# Reading a nanobody interface on chorismate mutase, mutation by mutation

The surface covered here is a mostly nonpolar patch, formed by helices and a connecting loop and dotted with acidic residues. It belongs to an actinobacterial chorismate mutase, a member of the enzyme family that converts chorismate to prephenate on the route to phenylalanine and tyrosine. The binder is a nanobody, a single antibody domain that makes contact mainly through three loops, CDR1 to CDR3. Everything below is computed, not measured: models of each complex were generated, and the effect on binding was predicted by scoring their interfaces.

Target, chorismate mutase: MRAIRGAITVTEDTPDEVVSATRLMLEDIIARNDLLPDDMVSLIFTATGDVTSQFPAVAAREMGLLGVPLLCATEIPVPGSLPMCVRVMLHAYMPVDAEVSHSYLREAVRLRDDLVDGGDAGGSANL

Starting nanobody: EVQLVESGGGLVQAGESLRLSCAASGSTLSNVIVGWYRQPPGKQREGVAAILATGLTVYAESVKGRFAISKANAKNTVYLQMNSLRPEDTAVYYCKVLVGFDDYWGQGTQVTVSS

Folding the sequences together gives this model.
Amino acid sequence: MRAIRGAITVTEDTPDEVVSATRLMLEDIIARNDLLPDDMVSLIFTATGDVTSQFPAVAAREMGLLGVPLLCATEIPVPGSLPMCVRVMLHAYMPVDAEVSHSYLREAVRLRDDLVDGGDAGGSANL
Amino acid sequence: EVQLVESGGGLVQAGESLRLSCAASGSTLSNVIVGWYRQPPGKQREGVAAILATGLTVYAESVKGRFAISKANAKNTVYLQMNSLRPEDTAVYYCKVLVGFDDYWGQGTQVTVSS
Repeated sequence: MRAIRGAITVTEDTPDEVVSATRLMLEDIIARNDLLPDDMVSLIFTATGDVTSQFPAVAAREMGLLGVPLLCATEIPVPGSLPMCVRVMLHAYMPVDAEVSHSYLREAVRLRDDLVDGGDAGGSANL
Repeated sequence: EVQLVESGGGLVQAGESLRLSCAASGSTLSNVIVGWYRQPPGKQREGVAAILATGLTVYAESVKGRFAISKANAKNTVYLQMNSLRPEDTAVYYCKVLVGFDDYWGQGTQVTVSS
């Protein structure tokens, strides 16, 4: 079983934007890793405190992922951290030799630069 | 009651193509996940392809680039186009629909690929 990370920013705190941004992130994770729905084990979402209009998990429900257990939580409010951000930790069954591809979209791409560079990260946040 | 009927299986030679169909009744296929699975001789059932409610398609690595899943909502039918068939694709193929928290399976259709 492997864990896959995702992050995306929302452009505004509205139900439609929270759900559409979260769906974009989840679709990217699924496509990058060739995930079949029955191989998905869990979805753990976080949202920064400035995202209050809707649960990110609604996106998973709208995609038909009702059989996948999910949880939404608030992100720890560290000063200076990326605002308007939705994150996910996804657990799935994958081949032991499969390369995991994490999804960092929109302004959250700043969080992935150290992962893309193969972990050459003197001072990277790695979130 | 949701019912699924697969069709289009048969005996083909390696390199040929087949198109499987899964016709649904008792529920629409819009807004649900539909998947194709296969059970090779003497092996466990394995996932082949899925189409999510949003239309996103996903494939097992062994079939990616050769198989294509599609959905015709007007016909309440899901298709699996299987190109460049190989002997290892020999299996009973099943469609599955997830409606709410319940899985519904078809009866299966045999695909046999001779070398």

Residues were numbered sequentially along each chain. In the starting model, the binder's CDR2 lay across the target's Glu27, Ile30, Asp34, Leu35, Leu36, Pro37 and Met63. Binder Ile33 in CDR1 packed against target Pro37, Gly64 and Leu65. Two binder lysines faced target acids: Lys64 paired with Asp34, and Lys96 in CDR3 with Asp38. Binder Tyr37 also hydrogen-bonded to Asp38. Each mutant below was built from the incumbent, the best design so far, which at first was the starting nanobody.

## CDR2 over the Ile30 to Leu36 surface

The first mutant carried V58L. Binder Val58, in CDR2, packed against target Ile30, Asp34, Leu35 and Leu36. The mutation was predicted to destabilize the complex strongly, and the incumbent stayed. No reliable placement emerged from the model, so new contacts could not be read. Leucine is as nonpolar as valine but larger, so limited space is a plausible cause.

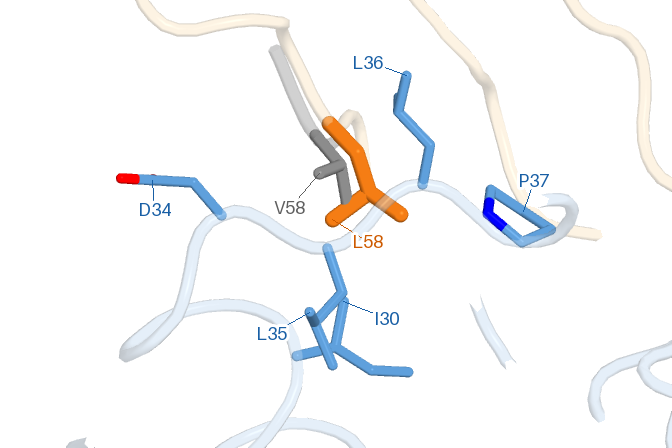
Close-up of V58L, with the old side chain gray, the new one orange and target residues Ile30, Asp34, Leu35, Leu36 and Pro37 blue. In every panel, a dashed line is a polar contact in that particular model; the text follows the consensus of the predictions, so the two can differ.

The next mutant combined A50I with V58K. Binder Ala50, also in CDR2, packed on target Pro37, while Val58 sat on the surface just described. The pair brought a large predicted loss, so the incumbent was kept. The modelled pose was again uncertain. Lysine's charge probably suited the leucines here poorly, but the share due to A50I is unknown.

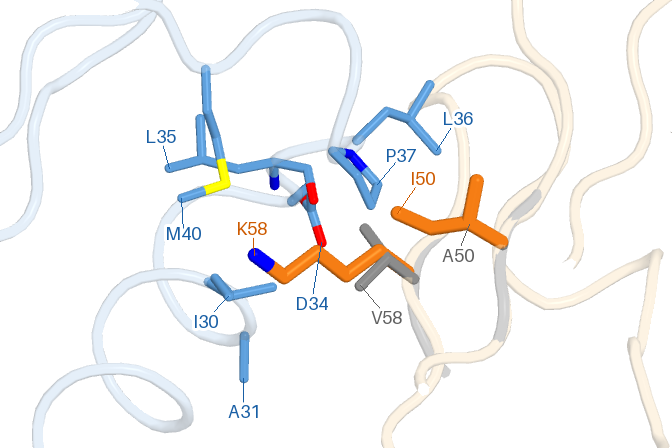
Close-up of V58K and A50I laid onto the earlier design's pose, with target residues Ile30, Ala31, Asp34, Leu35, Leu36, Pro37 and Met40.

Another mutant joined T28S, A53W, V58L and L98R. Thr28 in CDR1 had no steady target contact. Ala53 in CDR2 packed on target Met63 and shared a backbone-to-backbone hydrogen bond with it; Val58 was as before, and Leu98 in CDR3 lightly brushed Gly64 and Gly67. The complex was predicted to be strongly destabilized, leaving the incumbent in place. Its geometry could not be trusted. V58L alone had already been a large predicted loss, so the other three mutations cannot be judged from this result.

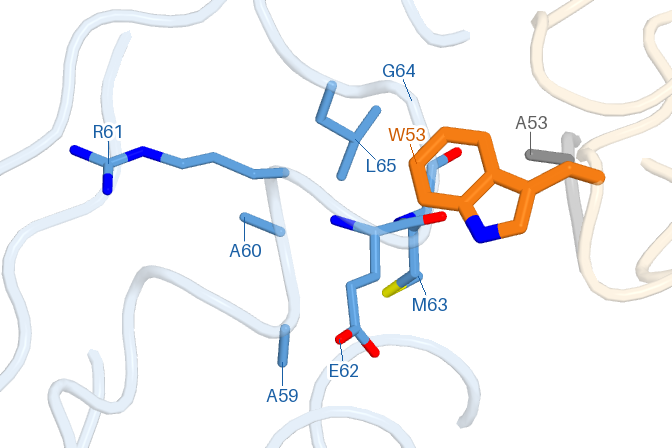
Close-up of A53W laid onto the earlier design's pose, with target residues Ala59, Ala60, Arg61, Glu62, Met63, Gly64 and Leu65.

The following mutant had L56P, V58G, Y59L and F101R. Binder Leu56 packed on target Glu27 and Ile30, Val58 on its usual neighbors, and Phe101 in CDR3 on Leu66; Tyr59 made only slight contact with Asp34. The prediction was a large loss, and the incumbent remained. With no dependable pose, the new contacts stayed unknown. Removing several nonpolar side chains at once probably cost packing, though no single mutation can be blamed.

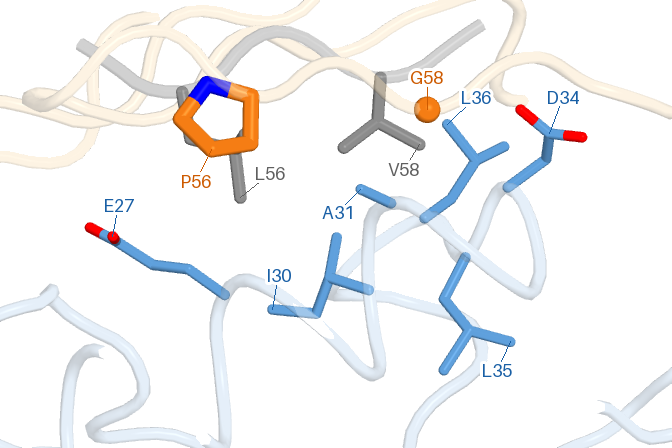
Close-up of V58G and L56P, with target residues Glu27, Ile30, Ala31, Asp34, Leu35 and Leu36.

## Lys96 at Asp38, and its CDR2 neighbors

Next came A50L with K96N. Binder Ala50 packed on target Pro37, and Lys96 formed a salt bridge with Asp38. Together the mutations were predicted to destabilize the complex strongly; the incumbent stood. The model did not settle on a trustworthy arrangement. Asparagine is uncharged and cannot keep that salt bridge, a likely contributor, but the bulkier residue 50 may have mattered too.

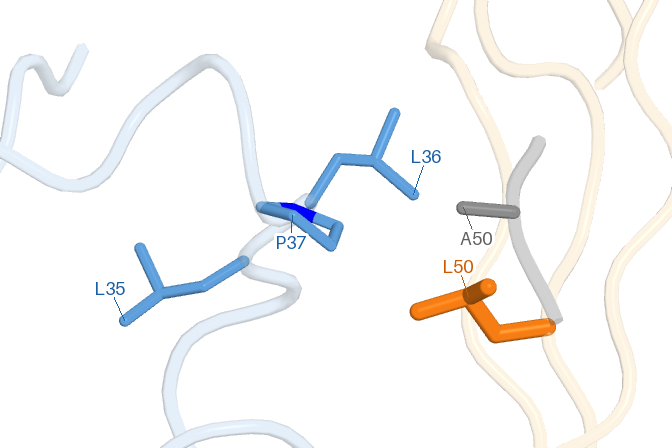
Close-up of A50L, with target residues Leu35, Leu36 and Pro37.

Another mutant paired T54R with K96A. Binder Thr54, in CDR2, hydrogen-bonded to target Glu27 and packed on Met63, while Lys96 held its salt bridge to Asp38. A large predicted loss followed, and the incumbent was retained. The new interface could not be read with confidence. Alanine also removes the charge facing Asp38, which may have contributed, but T54R was not tested apart from it.

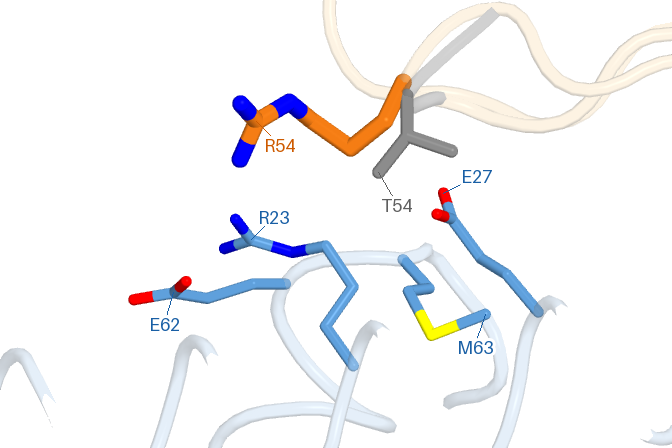
Close-up of T54R laid onto the earlier design's pose, with target residues Arg23, Glu27, Glu62 and Met63.

L56R was then made alone. Binder Leu56 packed on target Glu27 and Ile30. This mutation was predicted to destabilize the complex, clearly but less drastically than the mutants before it, and the incumbent was unchanged. The modelled position of the arginine was not reliable. Glu27 offered an opposite charge, yet placing a charged group beside nonpolar Ile30 was probably unfavorable.

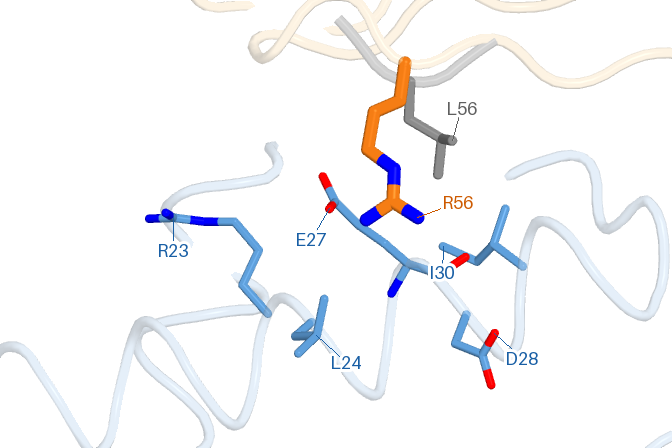
Close-up of L56R laid onto the earlier design's pose, with target residues Arg23, Leu24, Glu27, Asp28 and Ile30.

The next mutant held I33F, A50L, K96R and G100N. Binder Ile33 packed on target Pro37, Gly64 and Leu65, Ala50 on Pro37, and Lys96 paired with Asp38; Gly100 in CDR3 lightly met Leu66. The predicted loss was large, and the incumbent carried on. Once more, the pose was too uncertain to interpret. Arginine keeps lysine's positive charge, so loss of charge cannot be the explanation; added bulk at 33 and 50 is one possibility.

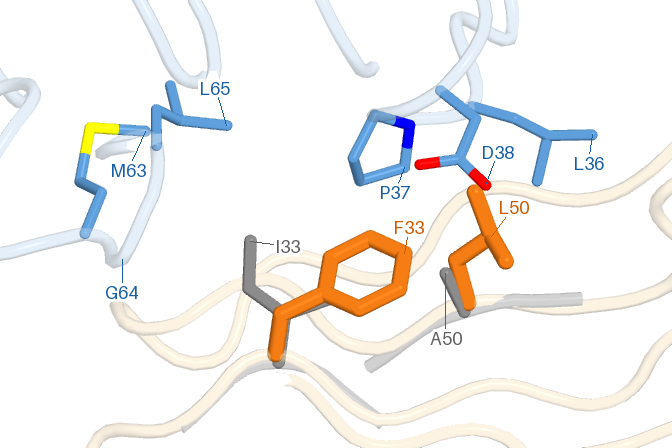
Close-up of I33F and A50L laid onto the earlier design's pose, with target residues Leu36, Pro37, Asp38, Met63, Gly64 and Leu65.

## CDR2 and CDR1 around Met63 and Pro37

A53P was tested by itself. Binder Ala53 packed on target Met63 and shared the backbone-to-backbone hydrogen bond with it. The mutation was predicted to stabilize the complex, and this mutant became the incumbent. Pro53 still packed on Met63, although the hydrogen bond was gone. Proline's larger nonpolar surface may have more than made up for that.

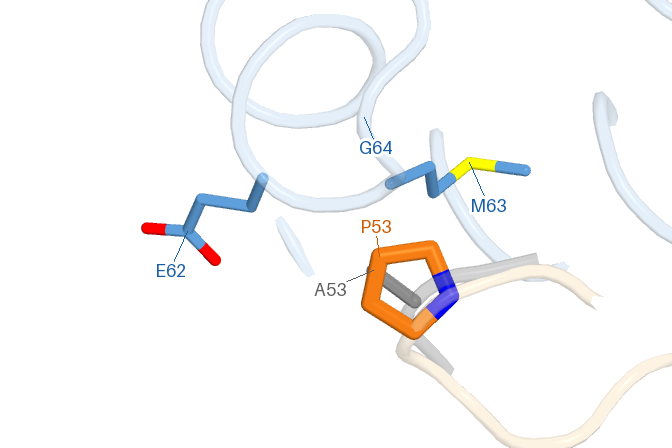
Close-up of A53P, with target residues Glu62, Met63 and Gly64.

On this new background came I33Y with L98N. Binder Ile33 touched target Pro37, Gly64 and Leu65, and Leu98 lightly met Gly64, Leu66 and Gly67. The pair gave a predicted loss, so the A53P design remained the incumbent. Tyr33 kept only Pro37, Asn98 had no steady contact, and binder Thr54 newly packed on target Arg23. Exchanging nonpolar leucine for polar asparagine may have weakened the fit, but the two mutations were not separated.

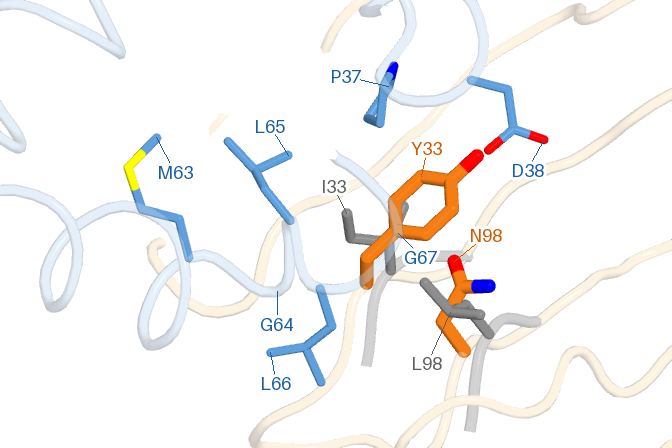
Close-up of I33Y and L98N, with target residues Pro37, Asp38, Met63, Gly64, Leu65, Leu66 and Gly67.

## CDR1 and CDR2 together

The next mutant combined I33L, V34A, L56F and V58A. Binder Ile33 packed on target Pro37, Gly64 and Leu65; Val34 had no steady contact; Leu56 packed on Glu27 and Ile30, and Val58 on Ile30, Leu35 and Leu36. This set was predicted to stabilize the complex and became the incumbent, with A53P retained. Leu33 kept Pro37 alone, Phe56 held both its partners, and Ala58 only grazed its former ones. Thr54 lost its hydrogen bond to Glu27, and Lys64 its packing on Asp34. Phenylalanine's broad aromatic face may have helped at 56, but the gain belongs to the set.

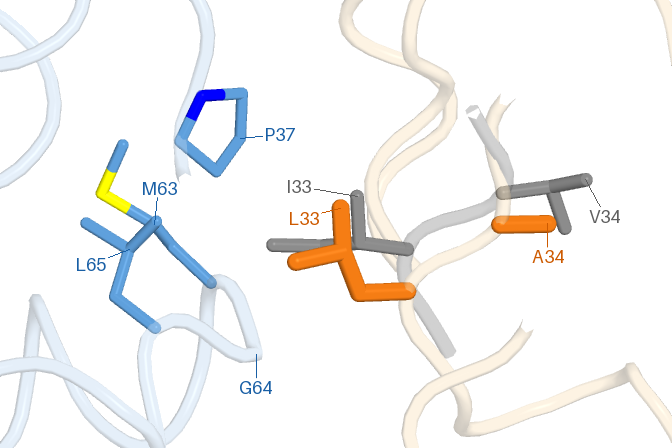
Close-up of I33L and V34A, with target residues Pro37, Met63, Gly64 and Leu65.

P53W, F56L, A58L and L98R followed. Binder Pro53 packed on target Met63 and Gly64, Phe56 on Glu27 and Ile30, while Ala58 and Leu98 made light contacts. The mutant was predicted to be strongly destabilized, and the incumbent held. Its pose was not dependable enough to show what replaced those contacts. Tryptophan and leucine both add bulk at 53 and 58, which may have caused crowding.

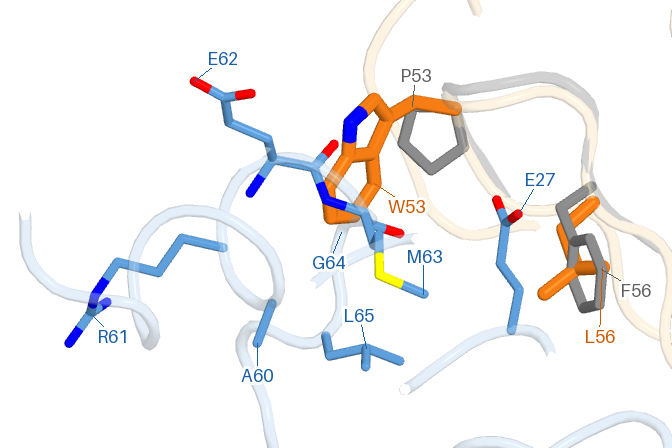
Close-up of P53W and F56L laid onto the earlier design's pose, with target residues Glu27, Ala60, Arg61, Glu62, Met63, Gly64 and Leu65.

Another mutant carried F56R, Y59G, L98F and G100T. Binder Phe56 packed on target Glu27 and Ile30, while Tyr59, Leu98 and Gly100 made only light contacts. A large predicted loss left the incumbent in place. Here the binder shifted. Arg56 formed a salt bridge with target Asp28 and packed on it and Ala31, but lay near the like-charged Arg32. The backbone of Gly59 hydrogen-bonded to Asp34, Phe98 packed on Pro37 and Gly64, and Thr54 regained its bond to Glu27. Leu52 moved from Met63 to Glu27 and Ile30, while Ala50 lost Pro37 and Pro53 lost Met63. The new polar contacts probably did not repay the lost nonpolar packing.

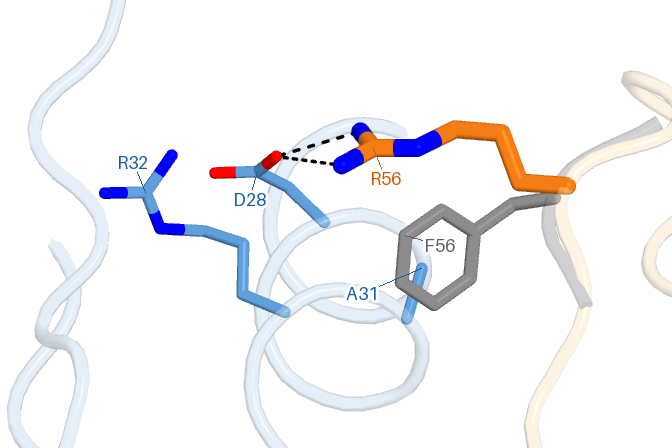
Close-up of F56R with the old binder laid onto the new pose, with target residues Asp28, Ala31 and Arg32.

## CDR3 beside Leu66

The next mutant joined F101I with D103N. Binder Phe101 packed on target Leu66, and Asp103 had no steady target contact. The pair was predicted to stabilize the complex and became the incumbent. Ile101 touched Leu66 only lightly, and Asn103 still made no steady contact. The contacts do not explain this gain, nor which mutation produced it.

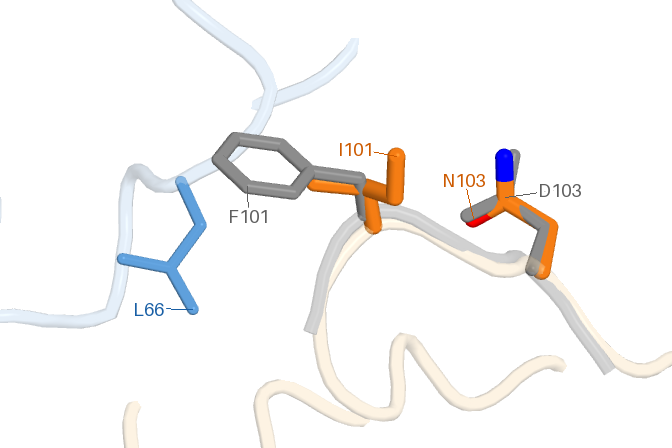
Close-up of F101I and D103N, with target residue Leu66.

## Residue 58 and its neighbors

A58L was tested alone on this design. Binder Ala58 lightly touched target Ile30, Leu35 and Leu36. The mutation was predicted to destabilize the complex strongly, and the incumbent was kept. Leu58 packed on Ile30 and Pro37, but Phe56 lost its packing on Ile30 and Lys64 its hydrogen bond to the backbone of Ala31. The larger side chain probably disturbed its neighbors more than its own contacts helped.

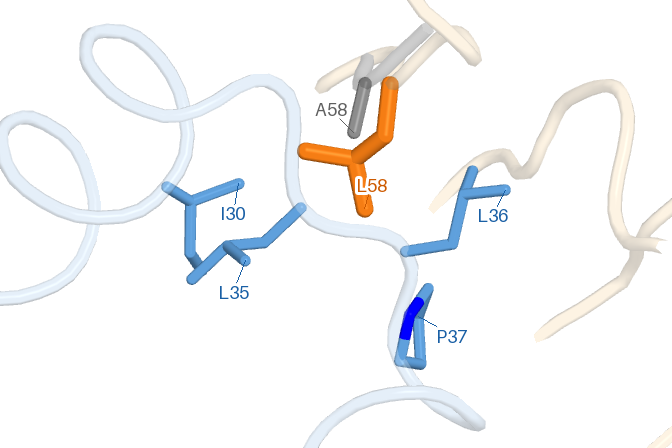
Close-up of A58L, with target residues Ile30, Leu35, Leu36 and Pro37.

The overall best was therefore the incumbent carrying I33L, V34A, A53P, L56F, V58A, F101I and D103N. It was predicted to bind far better than the starting nanobody, in a confidently modelled pose.

Best design: EVQLVESGGGLVQAGESLRLSCAASGSTLSNVLAGWYRQPPGKQREGVAAILPTGFTAYAESVKGRFAISKANAKNTVYLQMNSLRPEDTAVYYCKVLVGIDNYWGQGTQVTVSS

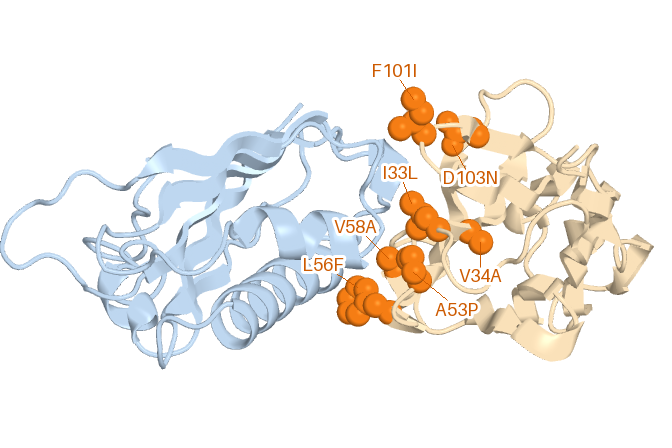
The whole final complex, with the target pale blue, the binder pale orange and the side chains that differ from the start shown as orange spheres.

## What this surface wants from a binder

The predictions favored a compact, largely nonpolar CDR2. At 58, alanine or valine was preferred to leucine, which gave a large predicted loss both times it was tested alone. At 53, proline against Met63 was the clearest single gain; tryptophan appeared only in losing combinations. At 56, a nonpolar side chain over Glu27 and Ile30 was favored: phenylalanine belonged to a winning set, while arginine lost alone and in company.

Near Pro37, the best design used Leu33 and Ala50. Larger residues at 50 always accompanied losses, but never alone, so keeping alanine is only a cautious preference. Lys96 facing Asp38 is also best kept: asparagine, alanine and even arginine appeared only in losing combinations, though none was isolated. Lys64 paired with Asp34 and Tyr37 bonded to Asp38 in the best model, but neither was varied.

In CDR3, F101I with D103N was favored for reasons the contacts do not show, and every change at Leu98 came with a predicted loss in mixed company. The broader lesson is that a new contact helps only if the neighboring ones survive it.